Designing a nanobody against NADH dehydrogenase [ubiquinone] 1 alpha subcomplex subunit 2 from Culicidae

Target sequence: MRLSLLRAARLSPALKELRVHLCQTGEESKGVREFVSSQYAALKRDNPKLPILIRECSGVQPRLWARYEMGKEKSVSLTNAAAADVAKHIAQLGQ

Starting nanobody, numbered sequentially along the chain: QVQLVESGGGVVQPGRSLRLSCAASGSVSKIISMGWYRQAPGKQRELVASIRLRDGITNYADSVKGRFTISRDNSKNTMYLQMNSLKPEDTAVYYCYAIVVEREIGGLREYEVYWGQGTQVTVSS

Every structure and every effect on binding described here comes from computation, not from experiment.

1. Would Leu108Met with Tyr111Leu strengthen the binder's grip on the target? Prediction: yes, it strengthens binding. Both sit in CDR3, beside a target strand. Met108 rests against target Arg55 and Cys57, which leucine only grazed. Leu111 loses tyrosine's contact with target Val36 and hydrogen bond to Glu56, but still lies against Ile54 and Glu56 and keeps the backbone hydrogen bond with Ile54. Closer nonpolar contact along the strand may explain the gain. Both replacements enter the parent sequence.

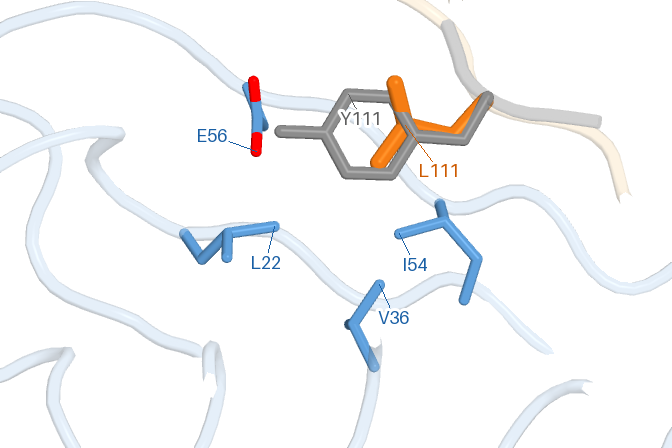
Tyr111Leu beside target Val36, Ile54 and Glu56, with the old side chain gray, the new one orange and target residues blue. Only one of the repeated predictions is pictured each time, with dashes for its possible hydrogen bonds; the text goes by what most predictions agree on, which may be fewer bonds.

2. Should Asn59Thr with Tyr97Arg be considered a gain-of-binding variant? Prediction: no, it loses a great deal of binding. In CDR3, Tyr97 lies against Ala41 of a target helix and hydrogen bonds to the backbone of Ser37. Arginine bonds to Ser37 but leaves Ala41, and the binder shifts. In CDR2, position 59 loses its faint contact with target Ser38. A flexible, charged chain may be a poor substitute for the ring. The parent sequence stays.

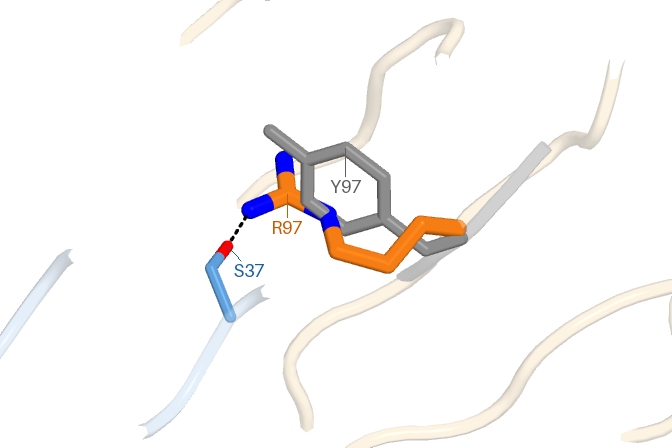
Tyr97Arg near target Ser37, with the old binder laid onto the new pose.

3. Does Gly107Asp with Glu110Asp reduce the binder's affinity? Prediction: no, affinity seems to increase. In CDR3, Gly107 hardly meets the target, whereas Asp107 sits against target Ser58, just beyond the strand. Asp110 keeps the salt bridge to target Arg55 and adds contact with Leu53. The shorter acid may fit the strand more closely, though either replacement could supply the gain. Both join the parent sequence.

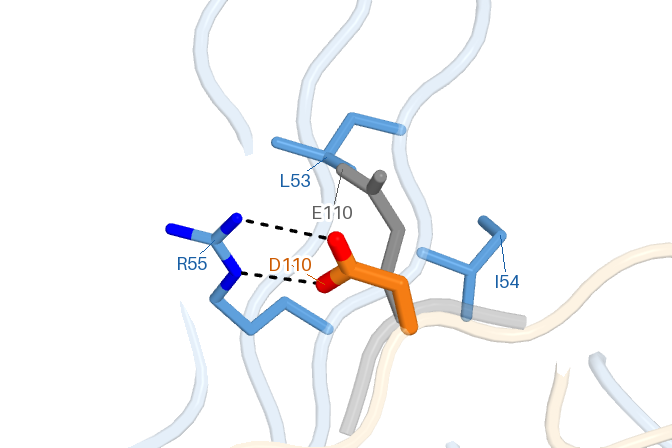
Glu110Asp beside target Leu53, Ile54 and Arg55.

4. Is Ser50Tyr with Tyr97Ala and Leu111Ile an upgrade over the parent sequence? Prediction: no, it is a large downgrade. Tyr50 in CDR2 makes fuller contact with target Ser37 and Ser38, and Ile111 preserves leucine's strand contacts. Ala97, however, loses the bond to target Ser37 and scarcely reaches Ala41, while framework Tyr37 loses its bond to the backbone of target Ser38. Disrupted helix contacts are a plausible cause, and the variant is dropped.

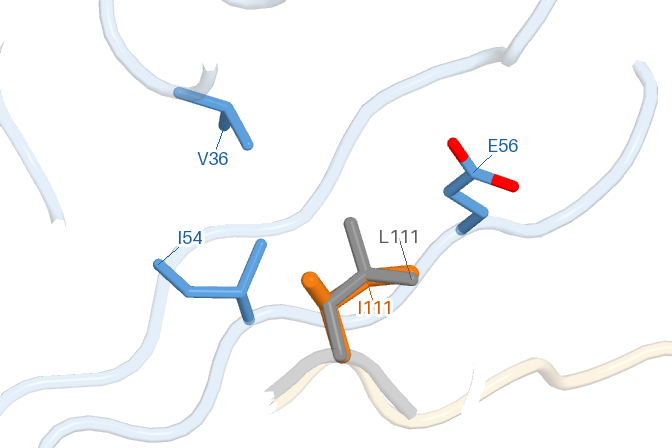
Leu111Ile beside target Val36, Ile54 and Glu56.

5. Would Ser33Gly with Val113Thr strengthen the grip? Prediction: no, it weakens the grip greatly. Glycine removes CDR1's contact with target Ser37. In CDR3, Val113 touches target Tyr40, Ala41 and Lys44, but threonine retains only Ala41. The binder shifts, and Asp110 loses its salt bridge to target Arg55. A hydroxyl may suit this largely nonpolar patch poorly, though glycine could also be responsible. Neither is kept.

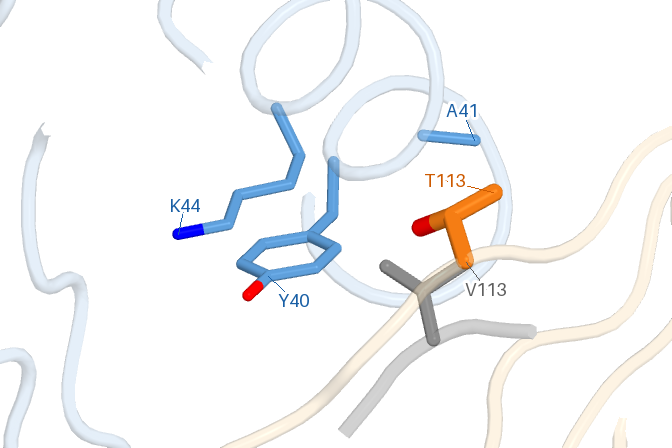
Val113Thr beside target Tyr40, Ala41 and Lys44.

6. Should Met108Gln with Leu111Thr count as a gain-of-binding variant? Prediction: no, it loses binding heavily. Gln108 still meets target Arg55 but leaves Cys57. Thr111 touches Ile54 of the target but loses the backbone bond to it and the contact with Glu56. Both replacements put polar groups where nonpolar side chains lined the strand, which probably loosens the pairing. The parent sequence is unchanged.

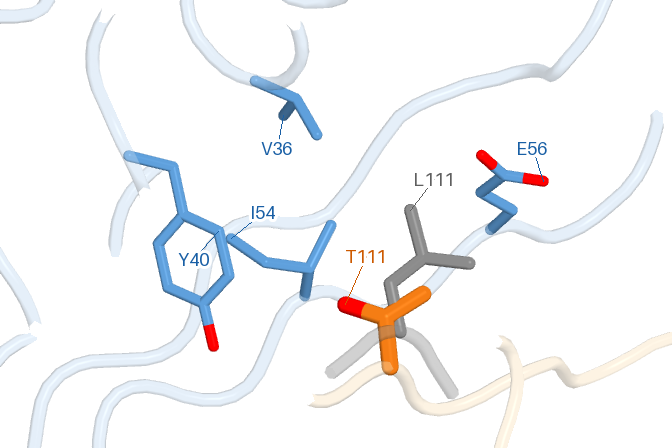
Leu111Thr among target Val36, Tyr40, Ile54 and Glu56.

7. Does Tyr97Arg with Leu111Thr reduce affinity? Prediction: yes, affinity seems to fall sharply. The variant cannot be placed reliably on the target, so its contacts are unknown. It removes both the ring that meets the target helix and the leucine that meets the strand, and each replacement has already appeared in a much weaker design. Neither is carried forward.

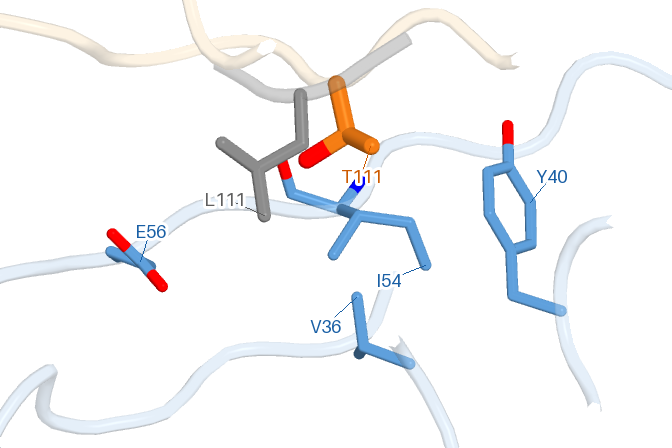
Leu111Thr near target Val36, Tyr40, Ile54 and Glu56, with the variant laid onto the earlier design's pose.

8. Is Ser33Val with Arg109Tyr and Leu111Asp an upgrade? Prediction: no, it is a steep downgrade. Val33 keeps contact with target Ser37. In CDR3, Arg109 makes a backbone hydrogen bond and a salt bridge with target Glu56, whereas Tyr109 only brushes Leu53. Asp111 leaves target Ile54 and Glu56 for Tyr40 as the binder shifts. Losing the strand pairing probably accounts for much of the decline. The parent sequence stands.

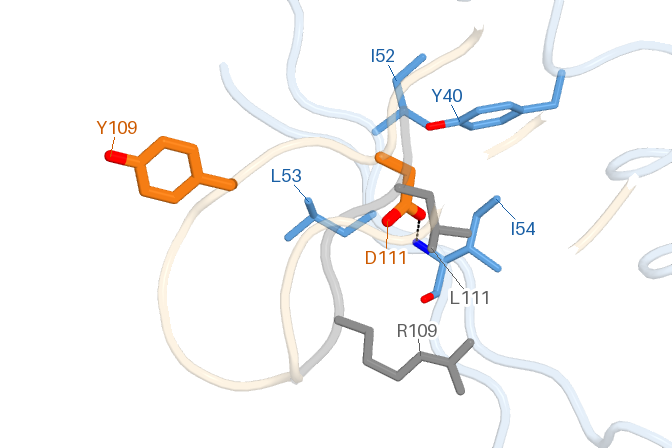
Leu111Asp and Arg109Tyr near target Tyr40, Leu53 and Ile54, with the old binder laid onto the new pose.

9. Would Ser33Ile with Arg54Gln and Arg109Lys tighten the grip? Prediction: no, the grip is much weaker. Ile33 reaches target Val36 as well as Ser37, while position 54 in CDR2 loses its slight contact with target Gln24. Lys109 keeps the salt bridge to target Glu56, but its backbone now bonds to Ile54, and the binder shifts. Preserving the charge seems insufficient when the pairing slips, although any of these replacements might cause the slip. None is retained.

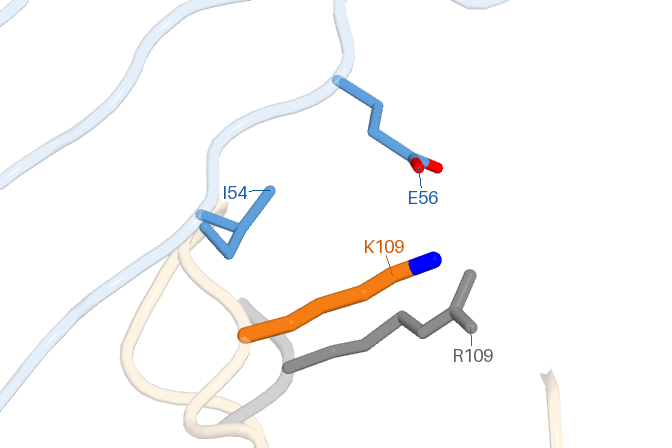
Arg109Lys beside target Ile54 and Glu56, with the old binder laid onto the new pose.

10. Should Tyr97Lys with Leu111Gln be considered a gain-of-binding variant? Prediction: no, it loses binding by a wide margin. No dependable placement emerges, so there are no new contacts to inspect. As in trial 7, flexible or polar side chains take over from the ring at target Ala41 and the leucine at target Ile54, which may undermine both sites together. The parent sequence stays.

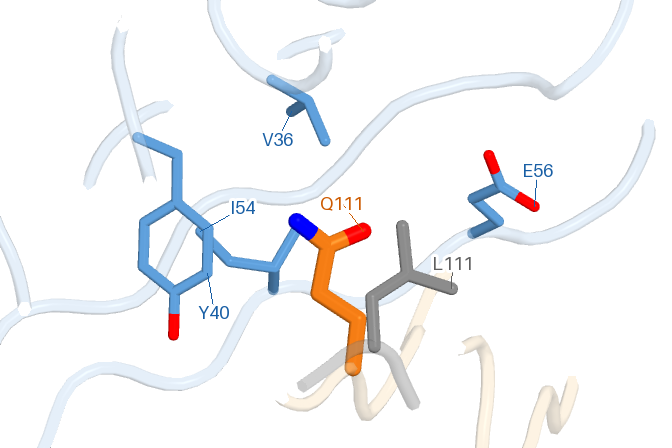
Leu111Gln near target Val36, Tyr40, Ile54 and Glu56, with the variant laid onto the earlier design's pose.

11. Does Ile99Val with Glu102Val and Glu112Tyr reduce affinity? Prediction: no, affinity seems to increase. Among these CDR3 positions, 99 only skims target Val36 and Tyr40 before and after, and 102 makes no lasting contact. Tyr112 settles against target Lys44, which the parent's glutamate hardly reaches, perhaps because a ring suits lysine's hydrocarbon stem. Binder Trp115 also gains a hydrogen bond to the backbone of target Ala41, and Arg109 one to target Gln24. The credit cannot be divided, and all three enter the parent sequence.

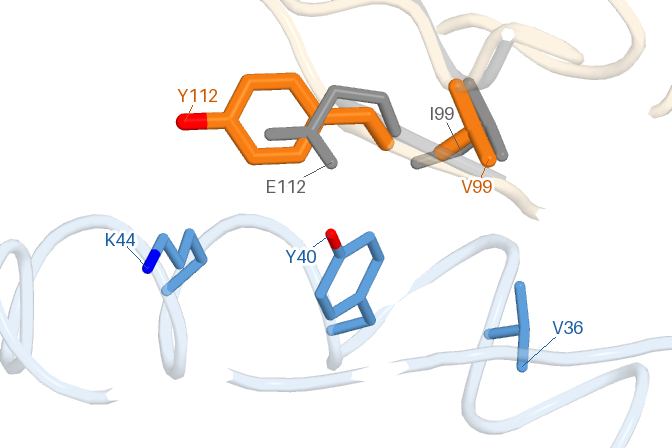
Glu112Tyr and Ile99Val near target Val36, Tyr40 and Lys44.

12. Is Arg54Phe with Leu111Gly an upgrade? Prediction: no, it is a major downgrade. Binder Arg54 now forms a salt bridge with target Glu56 in the parent sequence, and phenylalanine makes no stable contact. Gly111 abandons target Ile54 and Glu56, its backbone bonding to Tyr40 and Lys44 instead. Without a side chain there, the loop may be too loose to stay on the strand. The variant is set aside.

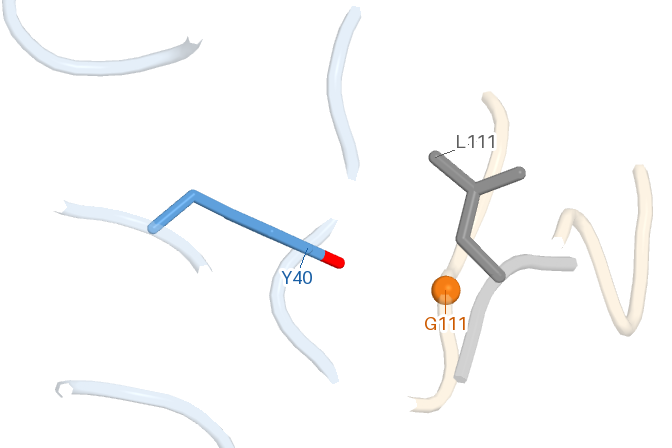
Leu111Gly near target Tyr40, with the old binder laid onto the new pose.

13. Would Arg109Phe with Asp110Thr strengthen the grip? Prediction: no, it weakens the grip severely. Phe109 gives up the hydrogen bonds to target Gln24 and Glu56 and pairs with Ile54, while still touching Glu56. Thr110 trades the Leu53 contact and Arg55 salt bridge for a bond to the backbone of target Ile52. The loop appears to slide along the strand, suggesting that the original side chains help align it. Neither replacement is kept.

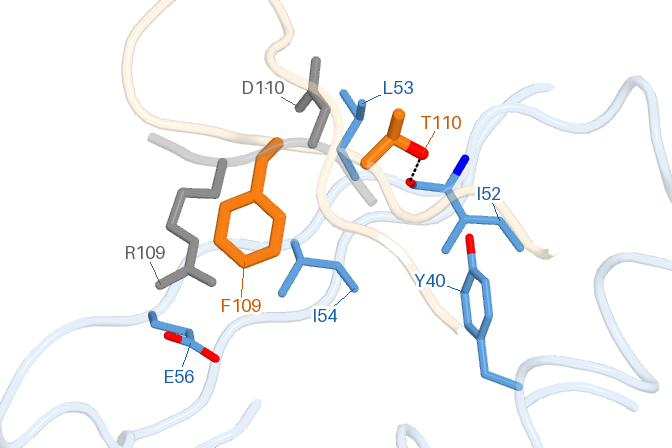
Arg109Phe and Asp110Thr near target Ile52, Leu53, Ile54 and Glu56, with the old binder laid onto the new pose.

14. Should Met108Leu with Val113Ala count as a gain-of-binding variant? Prediction: no, binding is about neutral. Leu108 holds target Arg55 but loses Cys57. Ala113 keeps target Tyr40 and Ala41 but loses Lys44, while binder Trp115 gains contact with target Ala42. Both positions stay nonpolar, which may explain the tolerance. The result also hints that Met108 was not the main source of the gain in trial 1. The parent sequence remains.

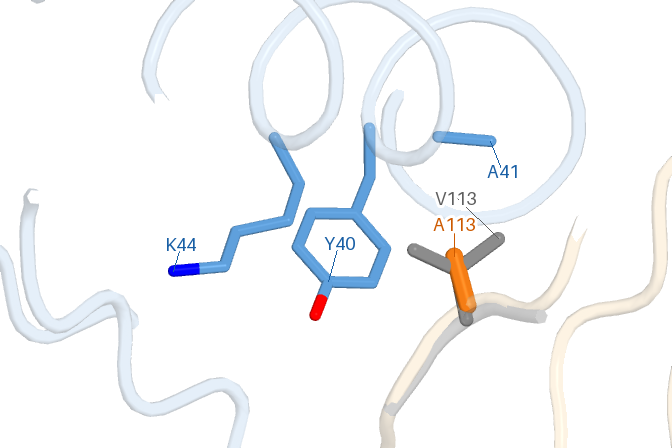
Val113Ala beside target Tyr40, Ala41 and Lys44.

15. Does Ser33Ala with Arg52Phe and Val113Ala reduce affinity? Prediction: no, affinity seems steady. Ala33 still touches target Ser37, and Ala113 again keeps Tyr40 and Ala41. In CDR2, Phe52 loses most of arginine's contact with target Ser37 but removes a positive charge near target Arg33, so the effects may cancel. The parent sequence is retained.

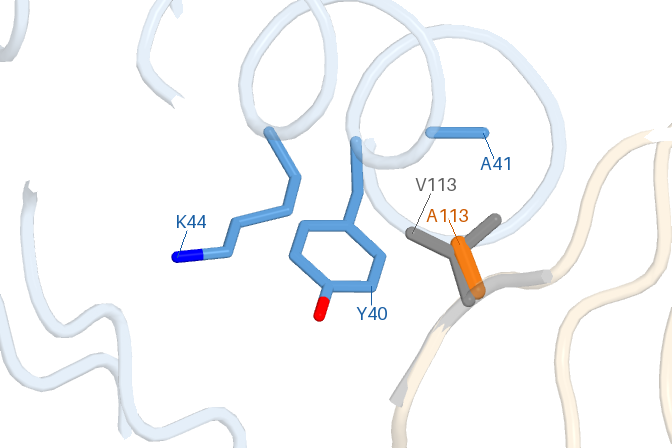
Val113Ala against target Tyr40 and Ala41, with Lys44 also shown.

16. Is Tyr97Pro with Arg109Ser an upgrade? Prediction: no, it is a downgrade. Pro97 keeps contact with target Ala41 but loses the bond to Ser37. Ser109 loses the bond to target Gln24 yet preserves the backbone pairing with Glu56. That surviving pairing may be why the decline is milder than in other trials changing position 109. Neither is adopted.

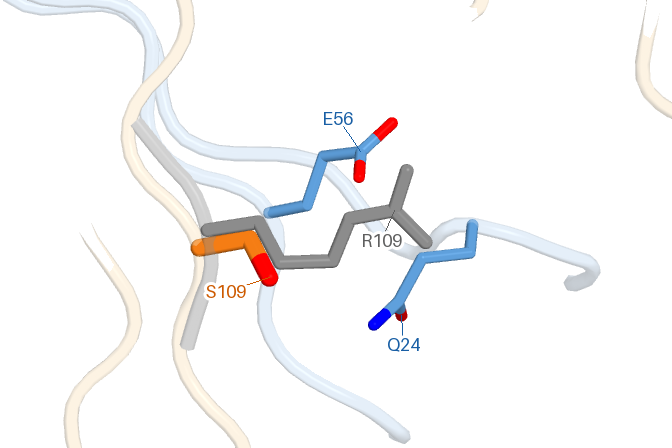
Arg109Ser beside target Gln24 and Glu56.

The best design is the parent sequence from trial 11, carrying Ile99Val, Glu102Val, Gly107Asp, Leu108Met, Glu110Asp, Tyr111Leu and Glu112Tyr. It is predicted to bind far better than the start, with a confidently modelled interface.

Final sequence: QVQLVESGGGVVQPGRSLRLSCAASGSVSKIISMGWYRQAPGKQRELVASIRLRDGITNYADSVKGRFTISRDNSKNTMYLQMNSLKPEDTAVYYCYAVVVVREIGDMRDLYVYWGQGTQVTVSS

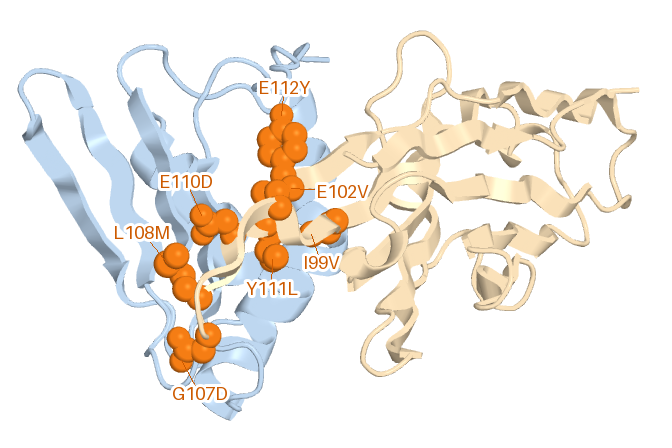
The final complex, with the target pale blue, the binder pale orange and side chains that differ from the start as orange spheres.

The predictions favor a binder that holds the target's strand and helix together, though every trial combines replacements, so individual preferences are inferences. Along the strand, they favor backbone pairing of binder Arg109 with target Glu56 and of binder Leu111 with target Ile54. Leucine is the best-supported side chain at 111, and arginine at 109 also reaches target Gln24. Around them, the binder does well with aspartate at 110 facing target Arg55, methionine or leucine at 108, aspartate at 107 beside target Ser58, and arginine at 54 facing target Glu56.

On the helix, the predictions favor binder Tyr97 against target Ser37 and Ala41, tyrosine at 112 against target Lys44, valine or alanine at 113, and serine or alanine at 33, supported by framework Tyr37 and Trp115. They argue against replacing Tyr97 or Arg109, placing glycine or a small polar or acidic residue at 111, putting polar side chains at 108 or 113, and any change that slides CDR3 out of register with the strand.